The target was an Emticicia protein containing an antitoxin Xre/MbcA/ParS-like toxin-binding domain: MQAYEGISAKKMQELMVATHQEKNFFADILHISPKTLDRYIKEDKKFNPTESEKMLKLEQVYEWGKEVFGDVDTFNRWIIKPAYGLGDRIPKILMQTHGGLTLVEDELIRIAYGALA

The starting binder was a 122-residue nanobody: QVQLVESGGGLVQAGASLRLSCAASGSSLSSGINAMGWYRQAPGKQRELVAAIFVLIGDTNYADSVKGRFTISRDRAKNMVYLQMNSLKPEDTAVYYCNFKSAAVVDGYESWGQGTQVTVSS

The two are predicted to dock like this:
Amino acid sequence: MQAYEGISAKKMQELMVATHQEKNFFADILHISPKTLDRYIKEDKKFNPTESEKMLKLEQVYEWGKEVFGDVDTFNRWIIKPAYGLGDRIPKILMQTHGGLTLVEDELIRIAYGALA
Amino acid sequence: QVQLVESGGGLVQAGASLRLSCAASGSSLSSGINAMGWYRQAPGKQRELVAAIFVLIGDTNYADSVKGRFTISRDRAKNMVYLQMNSLKPEDTAVYYCNFKSAAVVDGYESWGQGTQVTVSS
Repeated sequence: MQAYEGISAKKMQELMVATHQEKNFFADILHISPKTLDRYIKEDKKFNPTESEKMLKLEQVYEWGKEVFGDVDTFNRWIIKPAYGLGDRIPKILMQTHGGLTLVEDELIRIAYGALA
Repeated sequence: QVQLVESGGGLVQAGASLRLSCAASGSSLSSGINAMGWYRQAPGKQRELVAAIFVLIGDTNYADSVKGRFTISRDRAKNMVYLQMNSLKPEDTAVYYCNFKSAAVVDGYESWGQGTQVTVSS
């Protein structure tokens, strides 16, 4: 129910720190302008359920990304290049949709479990 | 650079329990641990995965032959991984090795412990 109740501006700022990504990254994922994102944060407004669900999913994707690559910066370098297991699609572009976030998470999980073999 | 030390092996009767421990230490431990686990090798056989745990997320993976009988767990503060082995069978007899795998995709490395013998008599 946390996505339904909306995430806070504080949580958004925590995600920016944890992911080492700038506001434009989040604005692109949320399909809003950077100015709109700045306004939401300045006014301490809750994000809507759809936006909140994406941000919580993004957090999950980063937890798997850190598991697979060891740190956030290495994961961030991976998401900007074509990924073989995603049909040479660029993960950062996929991550702009909820379905694409799921595809990226699934690929990270496959990589993690494959390392056990 | 990660050093692994197993303990807790021994000789037990079928149906008994044992608890294996693995202590991890080293300068790169806090930044490089992705997965820890237990592998085993019986005489004349290849080393096989028994159980693994992903250090950050906590997801676990088990060999089919041990599901329901063995439980892997971790203590992140102490850098310890445990394998609780219940309902032991003679076919569980093997040397059990702790394993560490860091950063699976780029610049990853693997470390192994020296092993601890588990012998299950019928």

The site was mostly helical, formed by the target's residues Glu63 to Gly70 and Ala112 to Leu116. In the binder's CDR2 loop, Phe54 lay against the target's Trp64, Glu67, Ala112, Tyr113 and Leu116, while the backbone of Val55, Leu56 and Ile57 hydrogen-bonded to the target's Glu67. CDR3 and the framework added further contacts. Numbering runs sequentially along each chain and follows no antibody scheme.

All structures and binding effects here are predictions and may be mistaken. Each mutant was built from, and compared with, the best design so far.

The predicted interaction between the target and the S28T/F54R mutant suffered badly. Ser28, in CDR1, had made no consistent contact, whereas Phe54 had bridged both halves of the site, and the mutant could not be placed reliably. A charged arginine probably suited that largely nonpolar surface poorly, though the two changes were not separated.

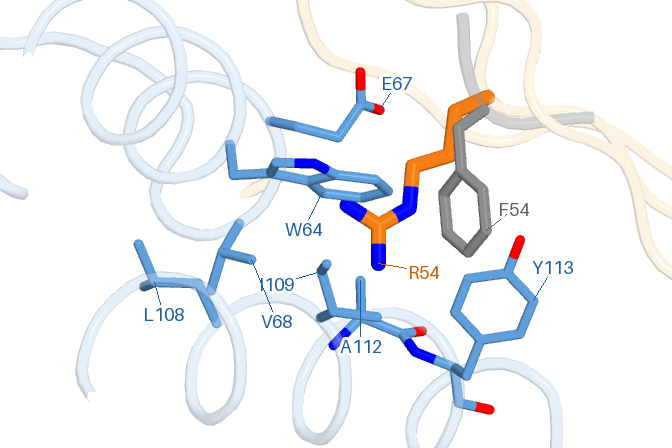
F54R overlaid on the earlier pose, with the old side chain in gray, the new one in orange and target residues, including Trp64, Glu67 and Tyr113, in blue. Each close-up shows one of several predicted models, with close polar atoms joined by dashes; the discussion ignores those that don't recur across predictions.

The CDR2 change F54I greatly weakened predicted binding. No convincing arrangement of the complex remained. Isoleucine is hydrophobic too, so the position seemed to need more than that, perhaps a flat ring reaching from the target's Trp64 to Leu116.

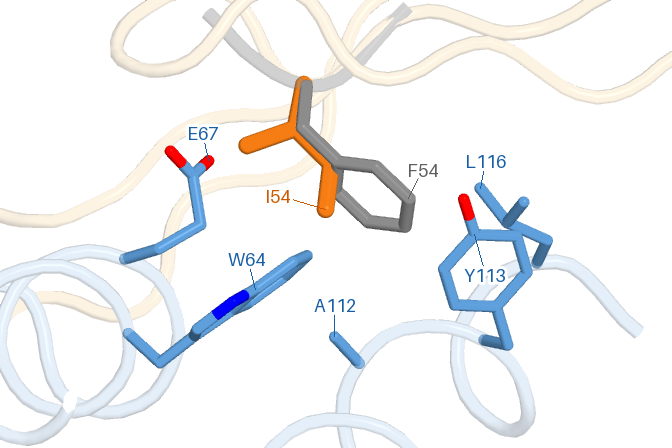
F54I overlaid on the earlier pose, among the target's Trp64, Glu67, Ala112, Tyr113 and Leu116.

Predicted affinity for the A104D mutant went down. Ala104, in CDR3, had only grazed the target's Val68, and with aspartate the binder's placement became uncertain. Stripping water from a carboxylate beside a nonpolar side chain may have been costly.

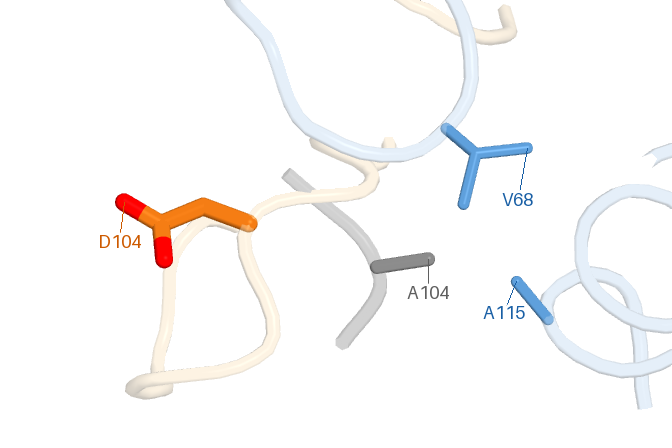
A104D beside the target's Val68 and Ala115.

The binder with N34A was a far weaker predicted hit than the best design so far. Asn34, in CDR1, had brushed the target's Lys66, Glu67, Val68 and Gly70, and alanine left no dependable pose. Such light contacts did not explain so large a loss.

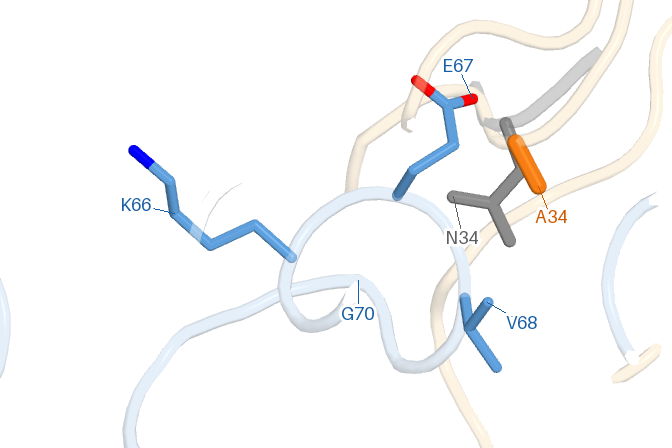
N34A overlaid on the earlier pose, near the target's Lys66, Glu67, Val68 and Gly70.

With N34Y, the modelled interaction suffered severely. Again the binder had no well-defined position. Tyrosine may have been too bulky for the space near the target's Glu67, while alanine had offered no polar group.

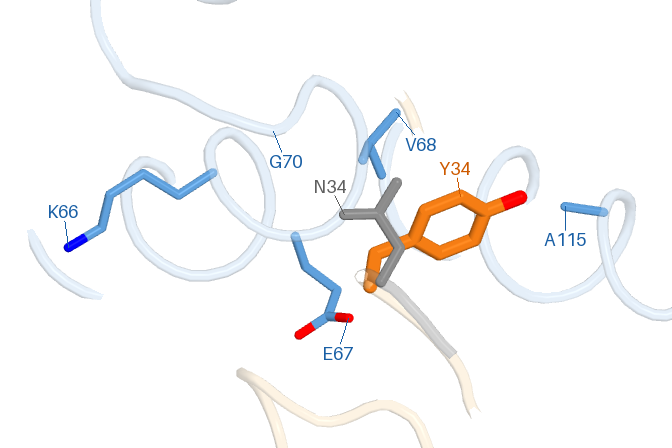
N34Y overlaid on the earlier pose, near the target's Lys66, Glu67, Val68 and Gly70.

Changing CDR1 and CDR2 together, S31D/F54W sharply weakened predicted binding. Ser31 had only skimmed the target's Gly70, and the new contacts could not be assigned. The added charge, the larger ring in Phe54's place, or both could have been responsible.

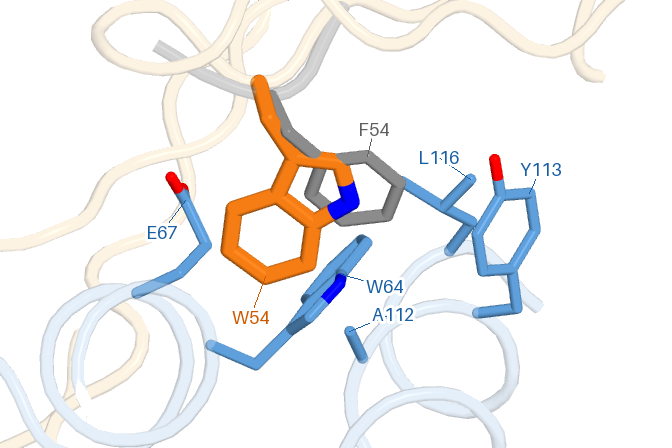
F54W overlaid on the earlier pose, among the target's Trp64, Glu67, Tyr113 and Leu116.

Computed affinity for the I57P mutant fell steeply. Ile57 had rested against the target's Glu63, Trp64 and Glu67, with a backbone hydrogen bond to Glu67. Proline lacks an amide hydrogen and restricts the backbone, which may explain why no reliable complex emerged.

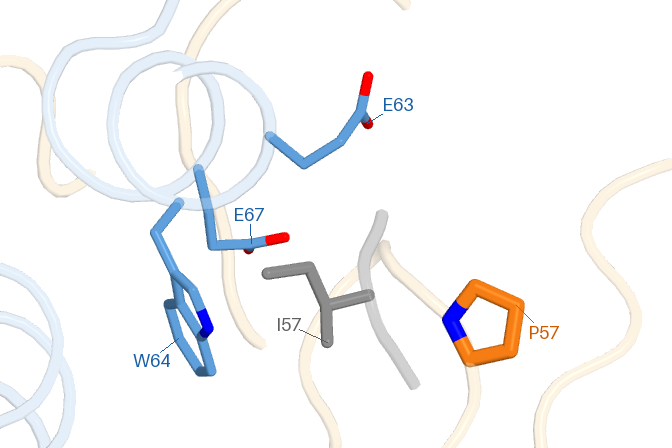
I57P overlaid on the earlier pose, beside the target's Glu63, Trp64 and Glu67.

The binder carrying T60G was predicted to be a weaker hit. Thr60 had made only glancing contact with the target's Tyr113, yet the mutant's pose was uncertain. Glycine's flexibility may have loosened CDR2. The starting sequence remained the best design so far.

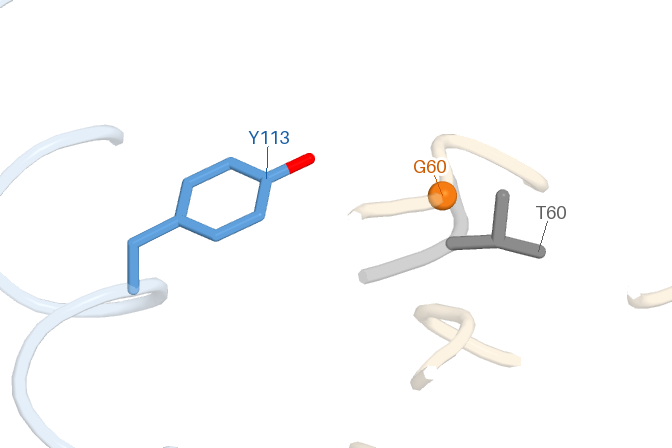
T60G near the target's Tyr113.

The predicted interaction with the L56I mutant benefited, and the change was carried forward. Isoleucine kept leucine's contacts with the target's Lys66 and Glu67, including the backbone hydrogen bond, and also reached Glu63. Branching nearer the backbone may have fitted the carbon-rich stems of these charged residues better. Elsewhere, the binder's Leu49 met the target's Leu116 and its Ala104 met Val68, while its Lys101 left Leu116.

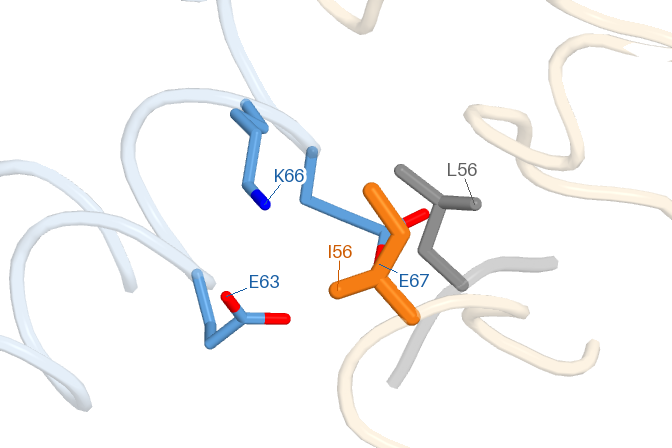
L56I beside the target's Glu63, Lys66 and Glu67.

Made alone, the CDR2 change F54W greatly weakened modelled binding. Phenylalanine's contacts across the site gave way to an unresolved pose. An aromatic ring was evidently not enough, and tryptophan's was probably too large.

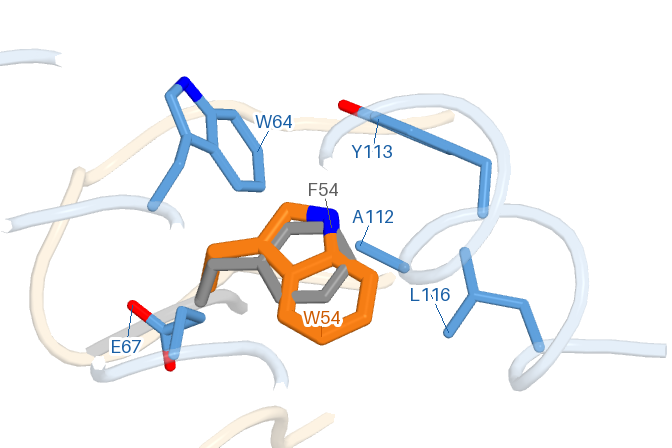
F54W among the target's Trp64, Glu67, Ala112, Tyr113 and Leu116.

Expected affinity for the I56T mutant went down. Threonine retained the packing and backbone hydrogen bond with the target's Glu67 but lost Glu63 and Lys66. The binder's Ala103 also lost the target's Phe69, although its Lys101 regained Leu116. Threonine branches like isoleucine, so the missing nonpolar bulk was the likely cause.

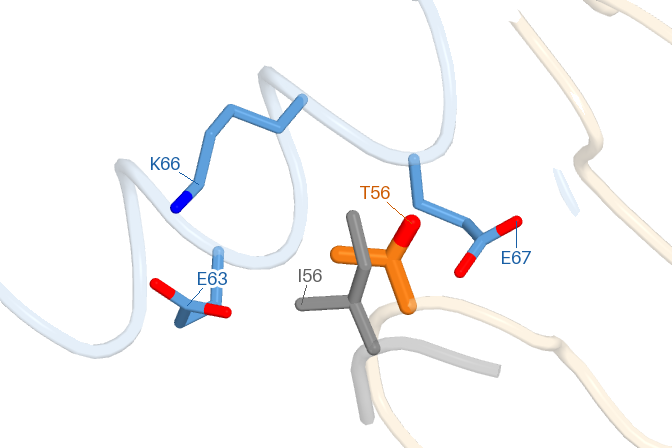
I56T beside the target's Glu63, Lys66 and Glu67.

The binder with N34T was a stronger predicted hit and became the best design so far. Where asparagine had scarcely reached the target's Glu67, threonine packed against it and hydrogen-bonded to its backbone. A compact side chain bearing both a hydroxyl and a methyl apparently fitted where alanine and tyrosine had not.

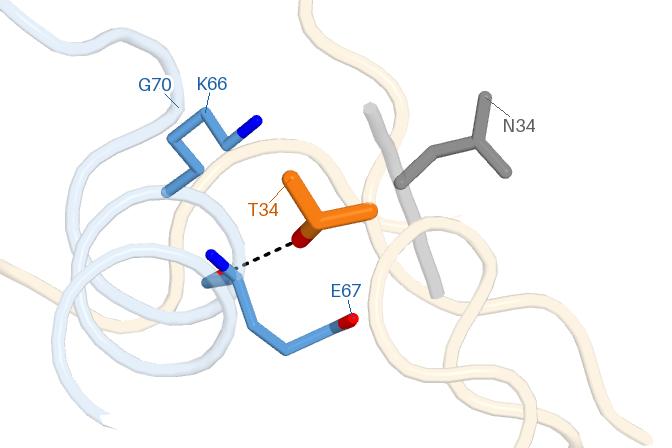
N34T near the target's Lys66, Glu67 and Gly70.

For F54Y/A103V, the computed interaction suffered heavily. Phe54 had spanned the site and Ala103, in CDR3, had touched the target's Phe69, but neither replacement could be located with confidence. Burying tyrosine's hydroxyl may have been unfavorable, though neither change was tested alone.

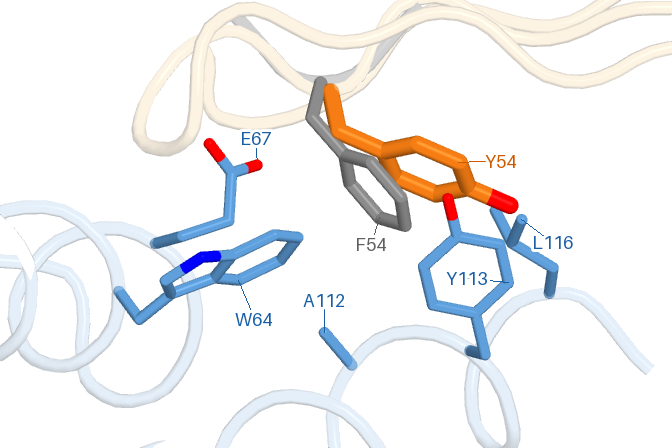
F54Y overlaid on the earlier pose, among the target's Trp64, Glu67, Tyr113 and Leu116.

The CDR2 reversion I56L weakened predicted binding. In this background both residues touched the target's Lys66 and Glu67 and made the same backbone hydrogen bond, and the binder's Asp59 even gained contact with Trp64. The contacts did not explain the loss, but it agreed with the earlier preference for isoleucine.

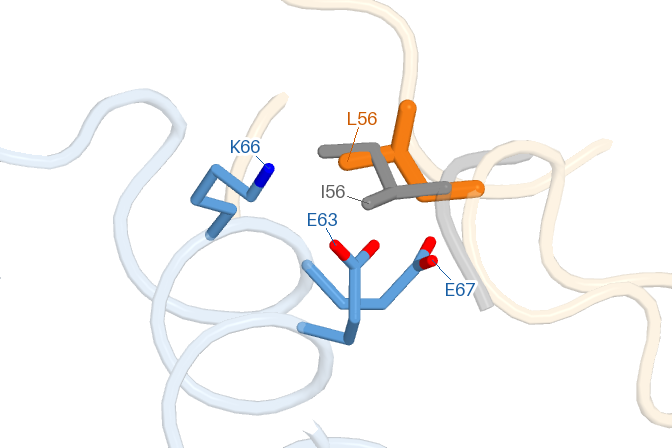
I56L beside the target's Glu63, Lys66 and Glu67.

Predicted affinity for the A103I/V105G mutant went up, and both changes were kept. Ala103 had touched the target's Phe69, whereas Ile103 reached across Glu67, Val68, Ile111, Ala112 and Ala115. Gly105 gave up valine's contacts with Val68 and Phe69. The binder also gained hydrogen bonds from its Val55 backbone to Glu67 and from its Lys101 to the Ala115 backbone, while its Ala104 stopped packing against Val68. Isoleucine may have covered this mostly hydrophobic patch while glycine let CDR3 adjust, but only the pair could be credited.

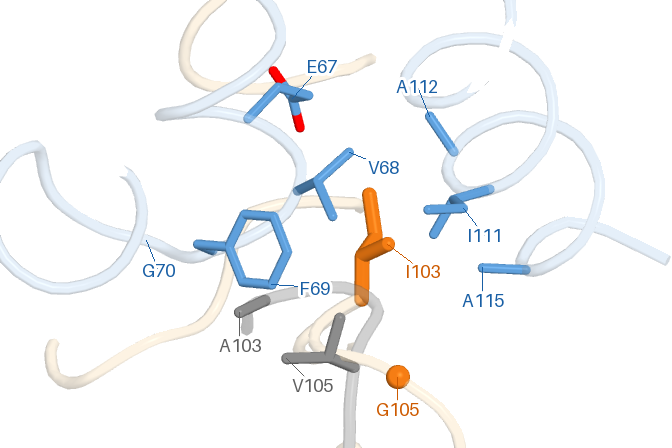
A103I/V105G with target residues including Val68, Phe69, Ile111, Ala112 and Ala115.

The binder with I56R was a far weaker predicted hit. Arginine preserved the contacts with the target's Lys66 and Glu67 and added a hydrogen bond to the Gly70 backbone. However, the binder's Thr34 lost its hydrogen bond to Glu67, and its Tyr39 and Ile103 lost packing against Leu116 and Glu67, respectively. Accommodating the long, charged side chain seemed to cost more than the new bond returned.

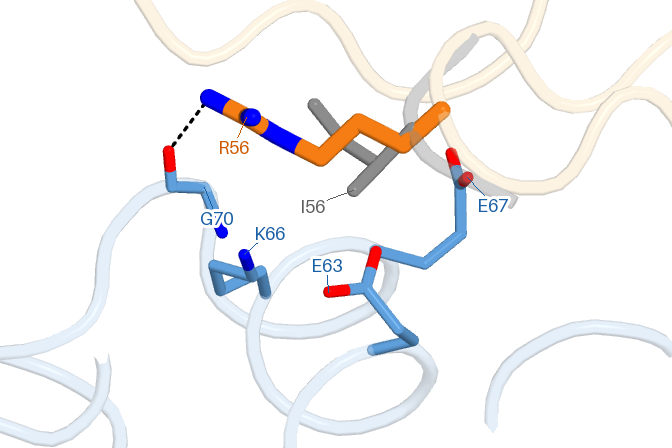
I56R beside the target's Glu63, Lys66, Glu67 and Gly70.

The best design overall carried N34T/L56I/A103I/V105G. It was predicted to bind far better than the start, with moderate confidence in the modelled interface.

Its sequence was: QVQLVESGGGLVQAGASLRLSCAASGSSLSSGITAMGWYRQAPGKQRELVAAIFVIIGDTNYADSVKGRFTISRDRAKNMVYLQMNSLKPEDTAVYYCNFKSIAGVDGYESWGQGTQVTVSS

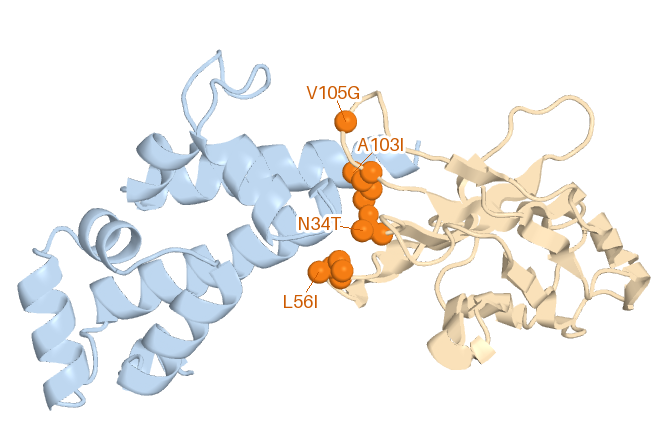
The final complex, with the target in pale blue, the binder in pale orange and the side chains changed by N34T/L56I/A103I/V105G as orange spheres.

Taken together, the predictions favored a binder that surrounded the target's Glu67 with hydrogen bonds and covered the neighboring hydrophobic surface with closely fitting side chains. In CDR2, that meant phenylalanine at 54, isoleucine at 56 and 57, and a backbone from 55 to 57 available to bond with Glu67. Small, polar threonine was preferred at 34, and isoleucine at 103 paired with glycine at 105. The binder's Tyr39, Leu49, Ala52 and Asn61 gathered around the target's Leu116, while its Lys101 and Ala104 bonded to the target's backbone.

The predictions disfavored every mutant that replaced Phe54, as well as alanine or tyrosine at 34, threonine or arginine at 56, proline at 57, glycine at 60 and aspartate at 104.